# Designing a minibinder against a HicB family protein

The target was a HicB family protein from Eubacteriales.

Target sequence: MKYVYPVIFTQTADCVLVDVPVLDIQTEGTDMADAISMARDSIGLKGITLEDQGLEIPKPTKDIKKESNFSSEGDSLVSFVDIDFSDYRRMIDNRTVRKNVTLPSWLNYKAEQANVNFSKILQDGLISYLGLEQHH

Starting minibinder: QKSPSSNSYLFQIFLQFLKIAAETSNPEVQERAIELMERVLSRSDSESVSIILEALKRLVDESDDERFETVFKILKNRFEEALAKQ

Predicted starting complex, target first:
């Protein structure tokens, strides 16, 4: 399920405050980029929590509020944050799975002589190949 | 250099994540909520952190709910470990 929520960002002297009125979410980031990330995380987390409780995720409203509970804290702007709740659920899933793999006999022999951790090497290799070093 | 007004909205931010972490049956949701709270704590000065943690502890104690107490202890322990590494 992919949604686009209106988000109110309020720049203060030392952070960017986040207000997502449709979902009753408040959070903050150190700058705008971090605030967008925190907003997406909070939206994803709130949404899948409601789903797990058997409730519907509130849909984005057509009416965009310009005022936030934080409007007295600084200058505000309204923007939009997209979220795919299925992708968010997968992103936070840290459970391990088992995979059966095969190796050339000569490579397995050398790896065993070096006493390598096969799971660690595989995970590091996948993270590097997929460009995911910053997501964990 | 957080102002005193920062503490009031920080408390509201932590309260909503604490509730999610305590009430969820999904351990991945719980872990992520705690991580988000920890990120906000790590950016705050030690006085603000102490004020927020004390306020949260009072609310947790008043709730008389072991789920909230468990999550609060996890959060406090992780923050204290993070400070020790600085």
């Amino acid at each position: 399920m992919k949604y686009v929520y209106p988000v109110i960002f309020t720049q203060t002297a030392d952070c960017v405050l986040v207000d997502v009125p449709v979902l009753d979410i408040q959070t903050e980031g150190t700058d705008m980029a971090d605030a967008i990330s925190m907003a997406r995380d909070s939206i994803g987390l709130k949404g899948i929590t409601l789903e797990d409780q058997g409730l519907e995720i509130p849909k984005p409203t057509k009416d965009i509020k310009k005022e936030s509970n934080f409007s007295s804290e600084g200058d505000s702007l309204v923007s939009f944050v997209d979220i795919d709740f299925s992708d968010y659920r997968r992103m936070i899933d840290n459970r391990t799975v088992r995979k059966n793999v095969t190796l050339p006999s000569w490579l397995n022999y050398k790896a065993e002589q070096a006493n390598v951790n096969f799971s660690k090497i595989l995970q590091d290799g996948l993270i590097s190949y997929l460009g995911l070093e910053q997501h964990h | 250099q957080k102002s005193p007004s920062s503490n009031s909205y920080l408390f509201q931010i932590f309260l909503q994540f604490l509730k999610i972490a305590a009430e969820t049956s999904n351990p991945e949701v719980q872990e992520r909520a705690i991580e988000l709270m920890e990120r906000v704590l790590s950016r705050s000065d030690s006085e603000s952190v102490s004020i927020i943690l004390e306020a949260l502890k009072r609310l947790v104690d008043e709730s008389d709910d072991e789920r909230f107490e468990t999550v609060f202890k996890i959060l406090k322990n992780r923050f204290e470990e993070a400070l020790a590494k600085q």

Every structure, and the effect of every substitution, was inferred by computer prediction rather than measured.

## R32Y

The first design substituted R32Y in the binder's second helix, and predicted affinity was lower. Arginine had formed a salt bridge with target D41 while lying against L45, M91 and I92. Tyrosine still hydrogen-bonded to D41, but a neutral hydroxyl was probably a poor replacement for a positive charge. The starting sequence remained the incumbent, our best so far.

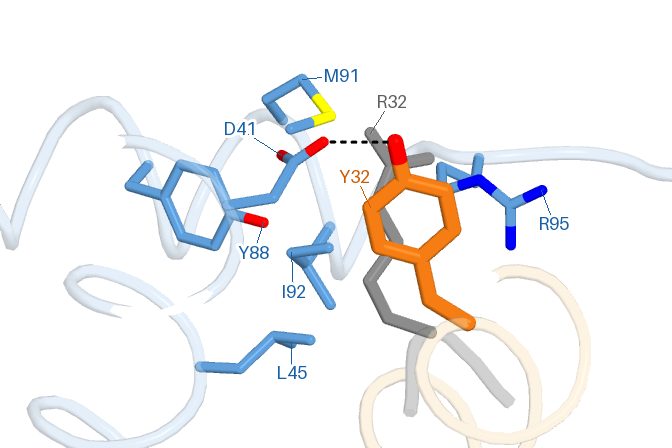
R32Y beside target D41, L45 and I92, with the old side chain gray, the new one orange and target residues blue. Throughout, dashed lines are the polar contacts of just the one model drawn; some don't hold up in repeat predictions, and the text doesn't count them.

## E28W and V40K

Next came E28W with V40K, both in helix 2, and predicted binding was reduced. Tryptophan hydrogen-bonded to target D93 but lost the backbone bond to N94. Lysine gained a salt bridge with the target's own E28, while binder R39 lost its bridge to D41. Either substitution could have been responsible, and neither was kept.

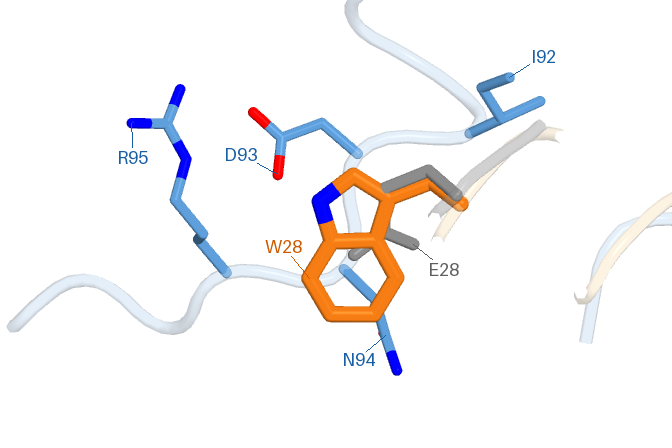
E28W with target I92, D93, N94 and R95.

## P4K

P4K, in the binder's N-terminal loop, was predicted to be neutral. Neither proline nor lysine made lasting contact with the target, so there was presumably little to gain or lose. The incumbent stayed.

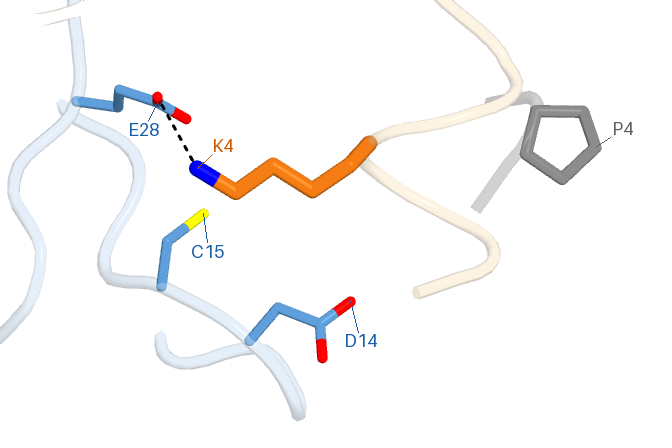
P4K near target D14, C15 and E28, with the old binder overlaid on the new pose.

## F17Y and E31D

With F17Y in helix 1 and E31D in helix 2, predicted affinity increased. Phenylalanine had rested against target T27, S42 and L45. Threonine and serine carry hydroxyls, and tyrosine now hydrogen-bonded to both. Binder position 31 had no persistent contact before or after, making tyrosine the likelier cause, although it was not tested alone. This design became the incumbent.

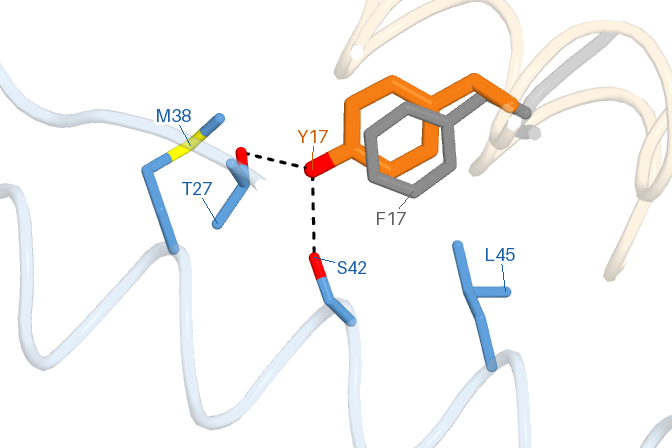
F17Y among target T27, M38, S42 and L45.

## V40K

V40K then returned by itself, and the predicted effect was negative. Valine had leaned on target E28, and lysine again added a salt bridge there, so the contacts alone did not explain the loss. Perhaps stripping water from a charge near target M38 cost more than the bridge repaid. Valine was retained.

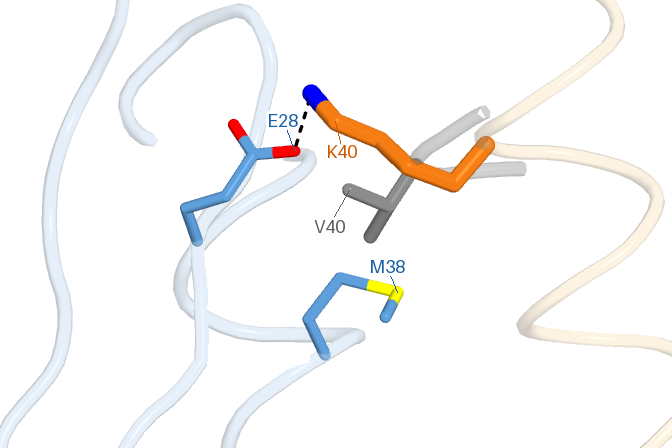
V40K beside target E28 and M38.

## Q16T and R39M

Pairing Q16T with R39M left predicted binding unchanged. In helix 1, threonine, like glutamine, touched target I25 and hydrogen-bonded to Q26. In helix 2, methionine gave up a salt bridge with target D34 and only grazed M38, suggesting that bridge was dispensable. Neither substitution was adopted.

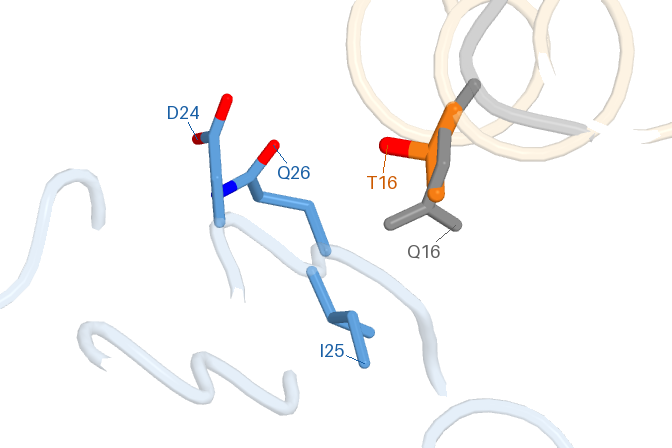
Q16T alongside target D24, I25 and Q26.

## S5P, R32T, L36R and R39M

Together, S5P, R32T, L36R and R39M were predicted to be neutral. Threonine at binder position 32 lost the salt bridge to target D41, but the new arginine at 36, one helical turn along, supplied its own and plausibly compensated. Binder P5 made no stable contact, and M39 exchanged the target D34 bridge for contact with M38. The incumbent stood.

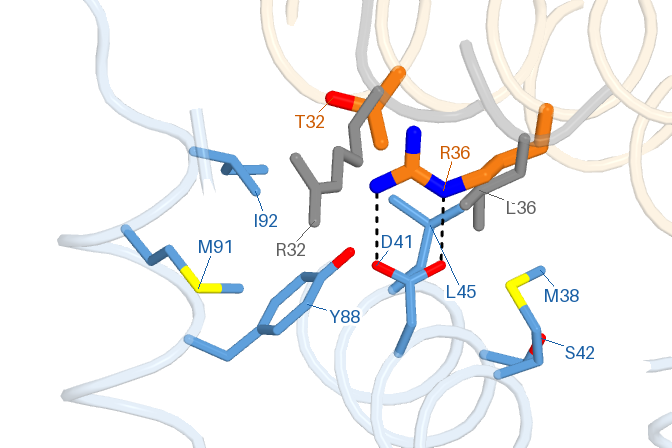
L36R and R32T with target M38, D41, L45 and I92.

## L36N

Predicted affinity held level with L36N. Leucine had sat against target M38 and D41; asparagine kept the former contact and hydrogen-bonded to the latter, while binder R43 lost its bridge to D34. This partly charged patch apparently tolerated a polar residue, but leucine stayed in the incumbent.

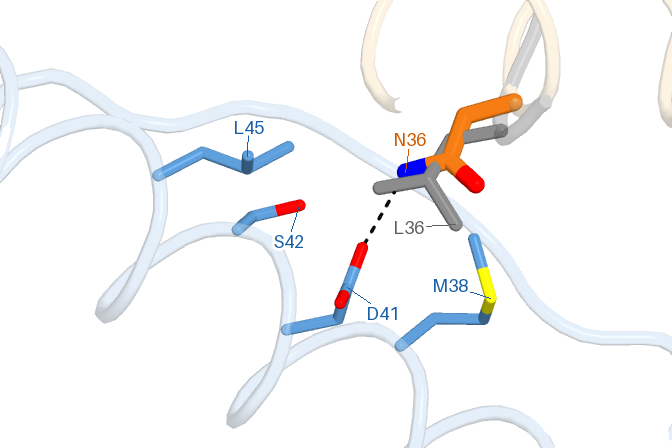
L36N facing target M38, D41, S42 and L45.

## E28K and V29A

At the start of helix 2, E28K and V29A had no clear predicted effect. Lysine removed a like-charge pairing with target D93 and bonded to its backbone, whereas alanine only brushed target L45 and I48, where valine had nestled. A gain and a loss may have cancelled, or both may have mattered little. Neither went forward.

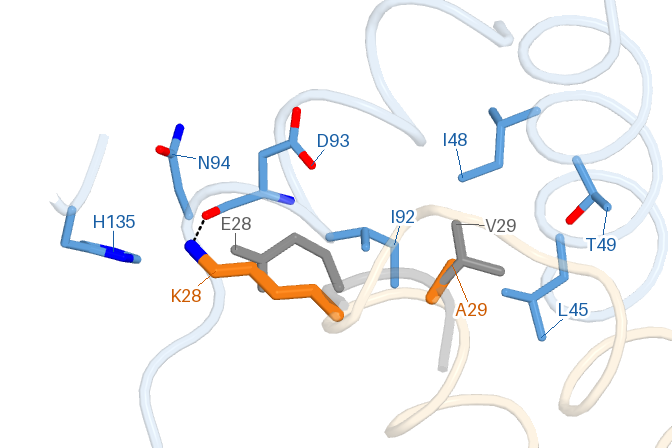
E28K and V29A near target L45, I48, I92 and D93.

## E23N and R32I

The design carrying E23N and R32I had lower predicted affinity and was dropped. Binder position 23 merely skimmed target Q53 in either form. Isoleucine kept hydrophobic contact with target L45 and I92 but could not pair with D41. With no replacement arginine this time, the missing bridge was the likely cost.

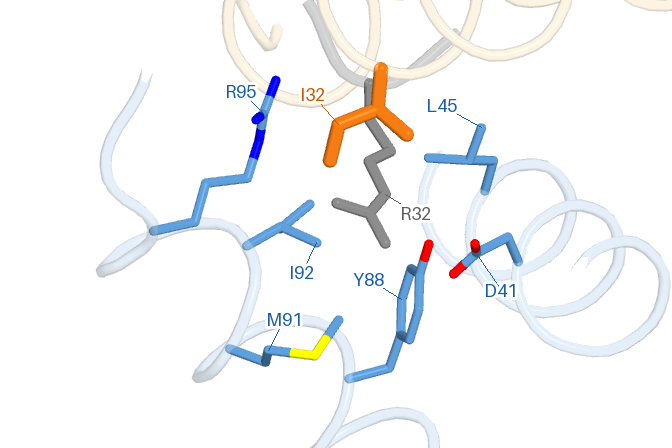
R32I among target D41, L45, I92 and R95.

## Y9L, R32K, A33Y and R43E

When Y9L, R32K, A33Y and R43E arrived together, predicted binding was greatly reduced. Leucine lost tyrosine's contacts with target C15 and L17. Lysine, although positive, did not keep the D41 bridge, and Y33 put a bulky ring against target L45. Glutamate turned the salt bridge with target D34 into a meeting of like charges. Disrupted charge pairing seemed a reasonable explanation, but no substitution was isolated. All were discarded.

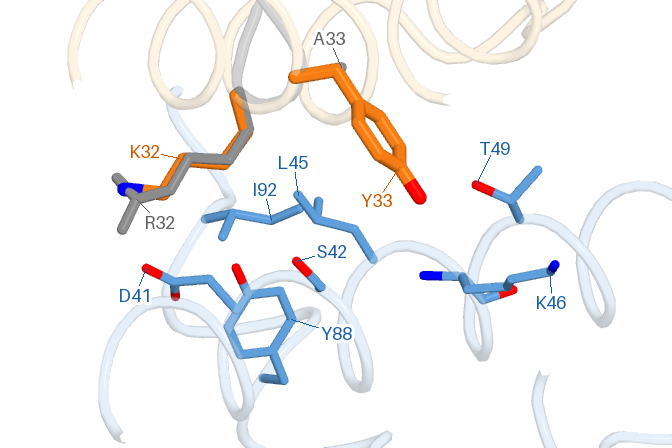
R32K and A33Y with target D41, L45, K46 and I92.

## V40I

V40I was predicted to be beneficial. Longer than valine by one carbon, isoleucine kept the contact with target E28 and also reached M38. That extra hydrophobic contact apparently suited the site better than lysine's charge had, even though binder R39 lost its bridge to target D34. This design became the incumbent.

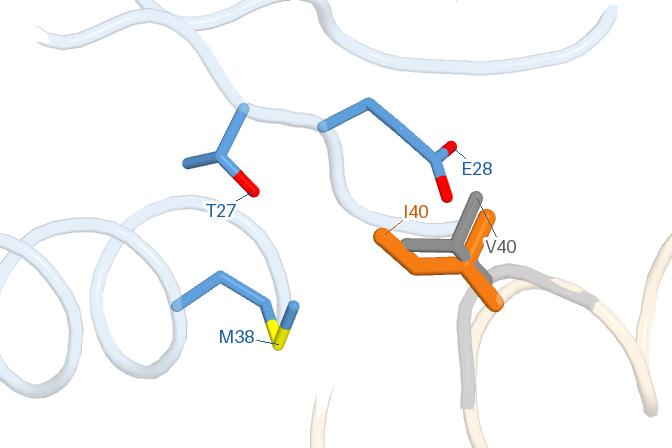
V40I beside target T27, E28 and M38.

## S5N, Y17N, E28D and I40L

Predicted affinity decreased with S5N, Y17N, E28D and I40L. The short asparagine at binder position 17 lost tyrosine's hydrogen bonds to target T27 and S42, and N5 lost serine's bond to target E73. Binder D28 and L40 largely preserved their predecessors' contacts, so suspicion fell on the asparagines, without proof. The incumbent was kept.

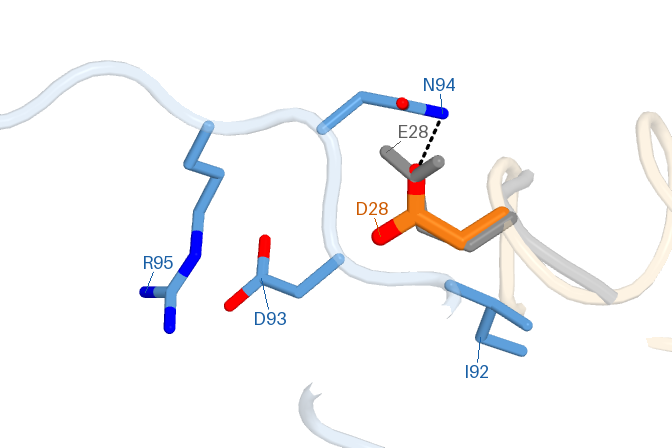
E28D near target I92, D93, N94 and R95.

## S5A, Y9A, R39K and S44R

For S5A, Y9A, R39K and S44R, the predicted effect was positive. Binder A5 settled against target T12 and L17, with a backbone hydrogen bond to D14, and A9 met target L17, F70 and E73. Binder K2 newly lay along target Q11 to A13, so the smaller side chains may have let the N-terminus approach.

In the loop after helix 2, R44 formed salt bridges with target D14 and E28, where serine had made no regular contact, while binder K39 rested on M38. The credit could not be divided, and all four substitutions entered the incumbent.

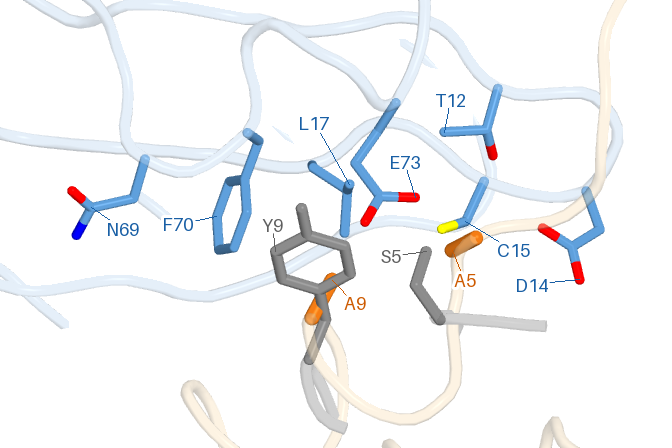
Y9A and S5A with target T12, D14, L17, F70 and E73.

## E28G

After E28G, predicted binding was essentially unchanged. Glycine lost the hydrogen bond to target N94 but also removed a negative charge beside D93, and binder D31 and E35 gained bridges to target R95. These changes may have balanced out, and glutamate was retained.

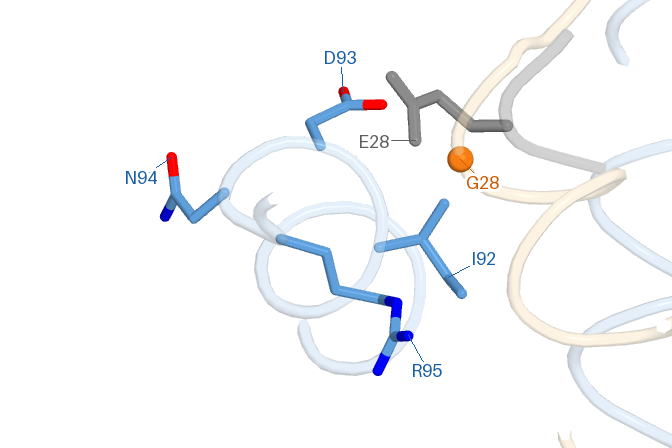
E28G beside target I92, D93, N94 and R95.

## S3N

S3N, in the N-terminal loop, made no appreciable difference to predicted affinity. Both residues bonded to target A13 backbone to backbone, which probably explained why the side chain mattered so little. Serine stayed.

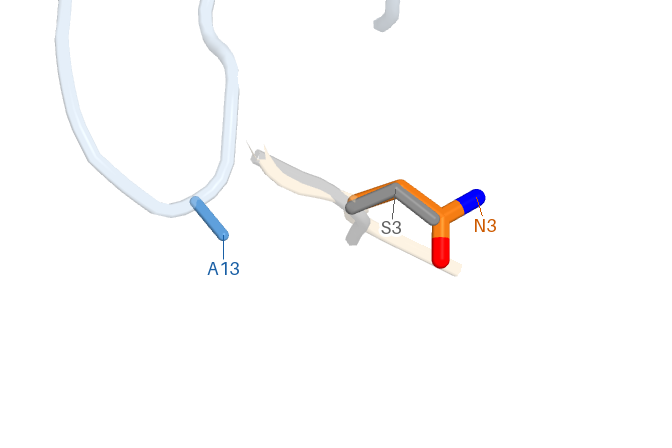
S3N next to target A13.

## Q16T

On its own, Q16T was predicted to be neutral. Threonine preserved the contact with target I25 and replaced glutamine's bond to the Q26 backbone with another hydrogen bond to that residue. It looked like an even trade, and the incumbent remained.

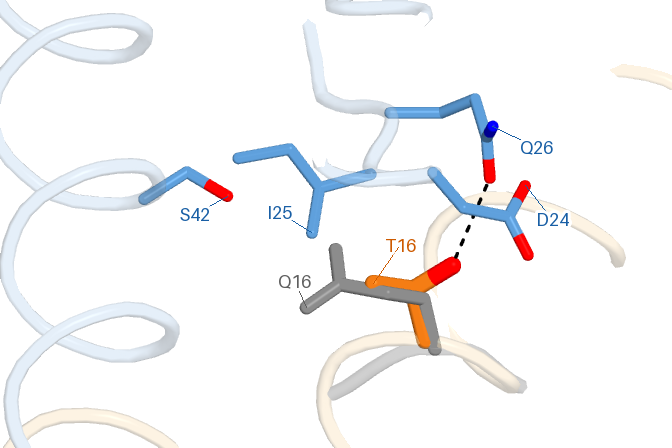
Q16T with target D24, I25, Q26 and S42.

## What the predictions favored

The best design carried S5A, Y9A, F17Y, E31D, R39K, V40I and S44R. Its predicted binding was greatly improved over the start, and its interface was modelled with confidence.

Final sequence: QKSPASNSALFQIFLQYLKIAAETSNPEVQDRAIELMEKILSRRDSESVSIILEALKRLVDESDDERFETVFKILKNRFEEALAKQ

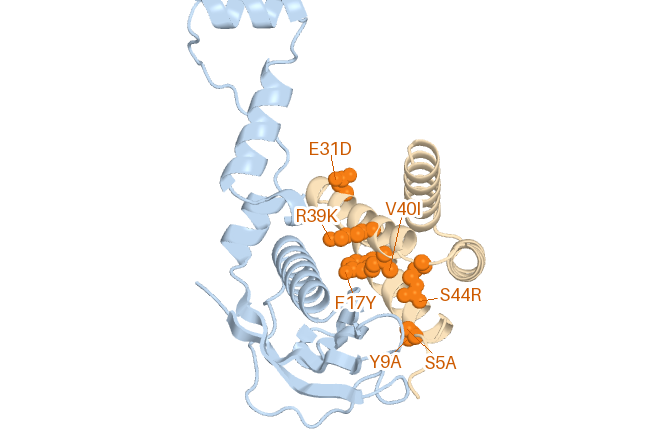
The final complex, with the target pale blue, the binder pale orange and side chains that differ from the start as orange spheres.

On helix 1, the predictions favored tyrosine at 17, whose hydroxyl bonded to target T27 and, in some models, S42. Binder I13 and I20 provided flanking hydrophobic contacts but were never varied. Alanines at 5 and 9 and an arginine at 44, facing acidic target D14 and E28, were favored as a group with K39.

On helix 2, they favored hydrophobic isoleucine at 40 against target M38, and an arginine within reach of target D41, from position 32 or possibly 36. Binder R43 complemented target E28 and D34. Binder positions 3, 4, 16, 28, 36 and 39 tolerated change.

The things to avoid were lysine at binder position 40 and, judging mostly from combined substitutions, leaving target D41 without a salt bridge, shortening binder residue 17, or placing an acid opposite target D34.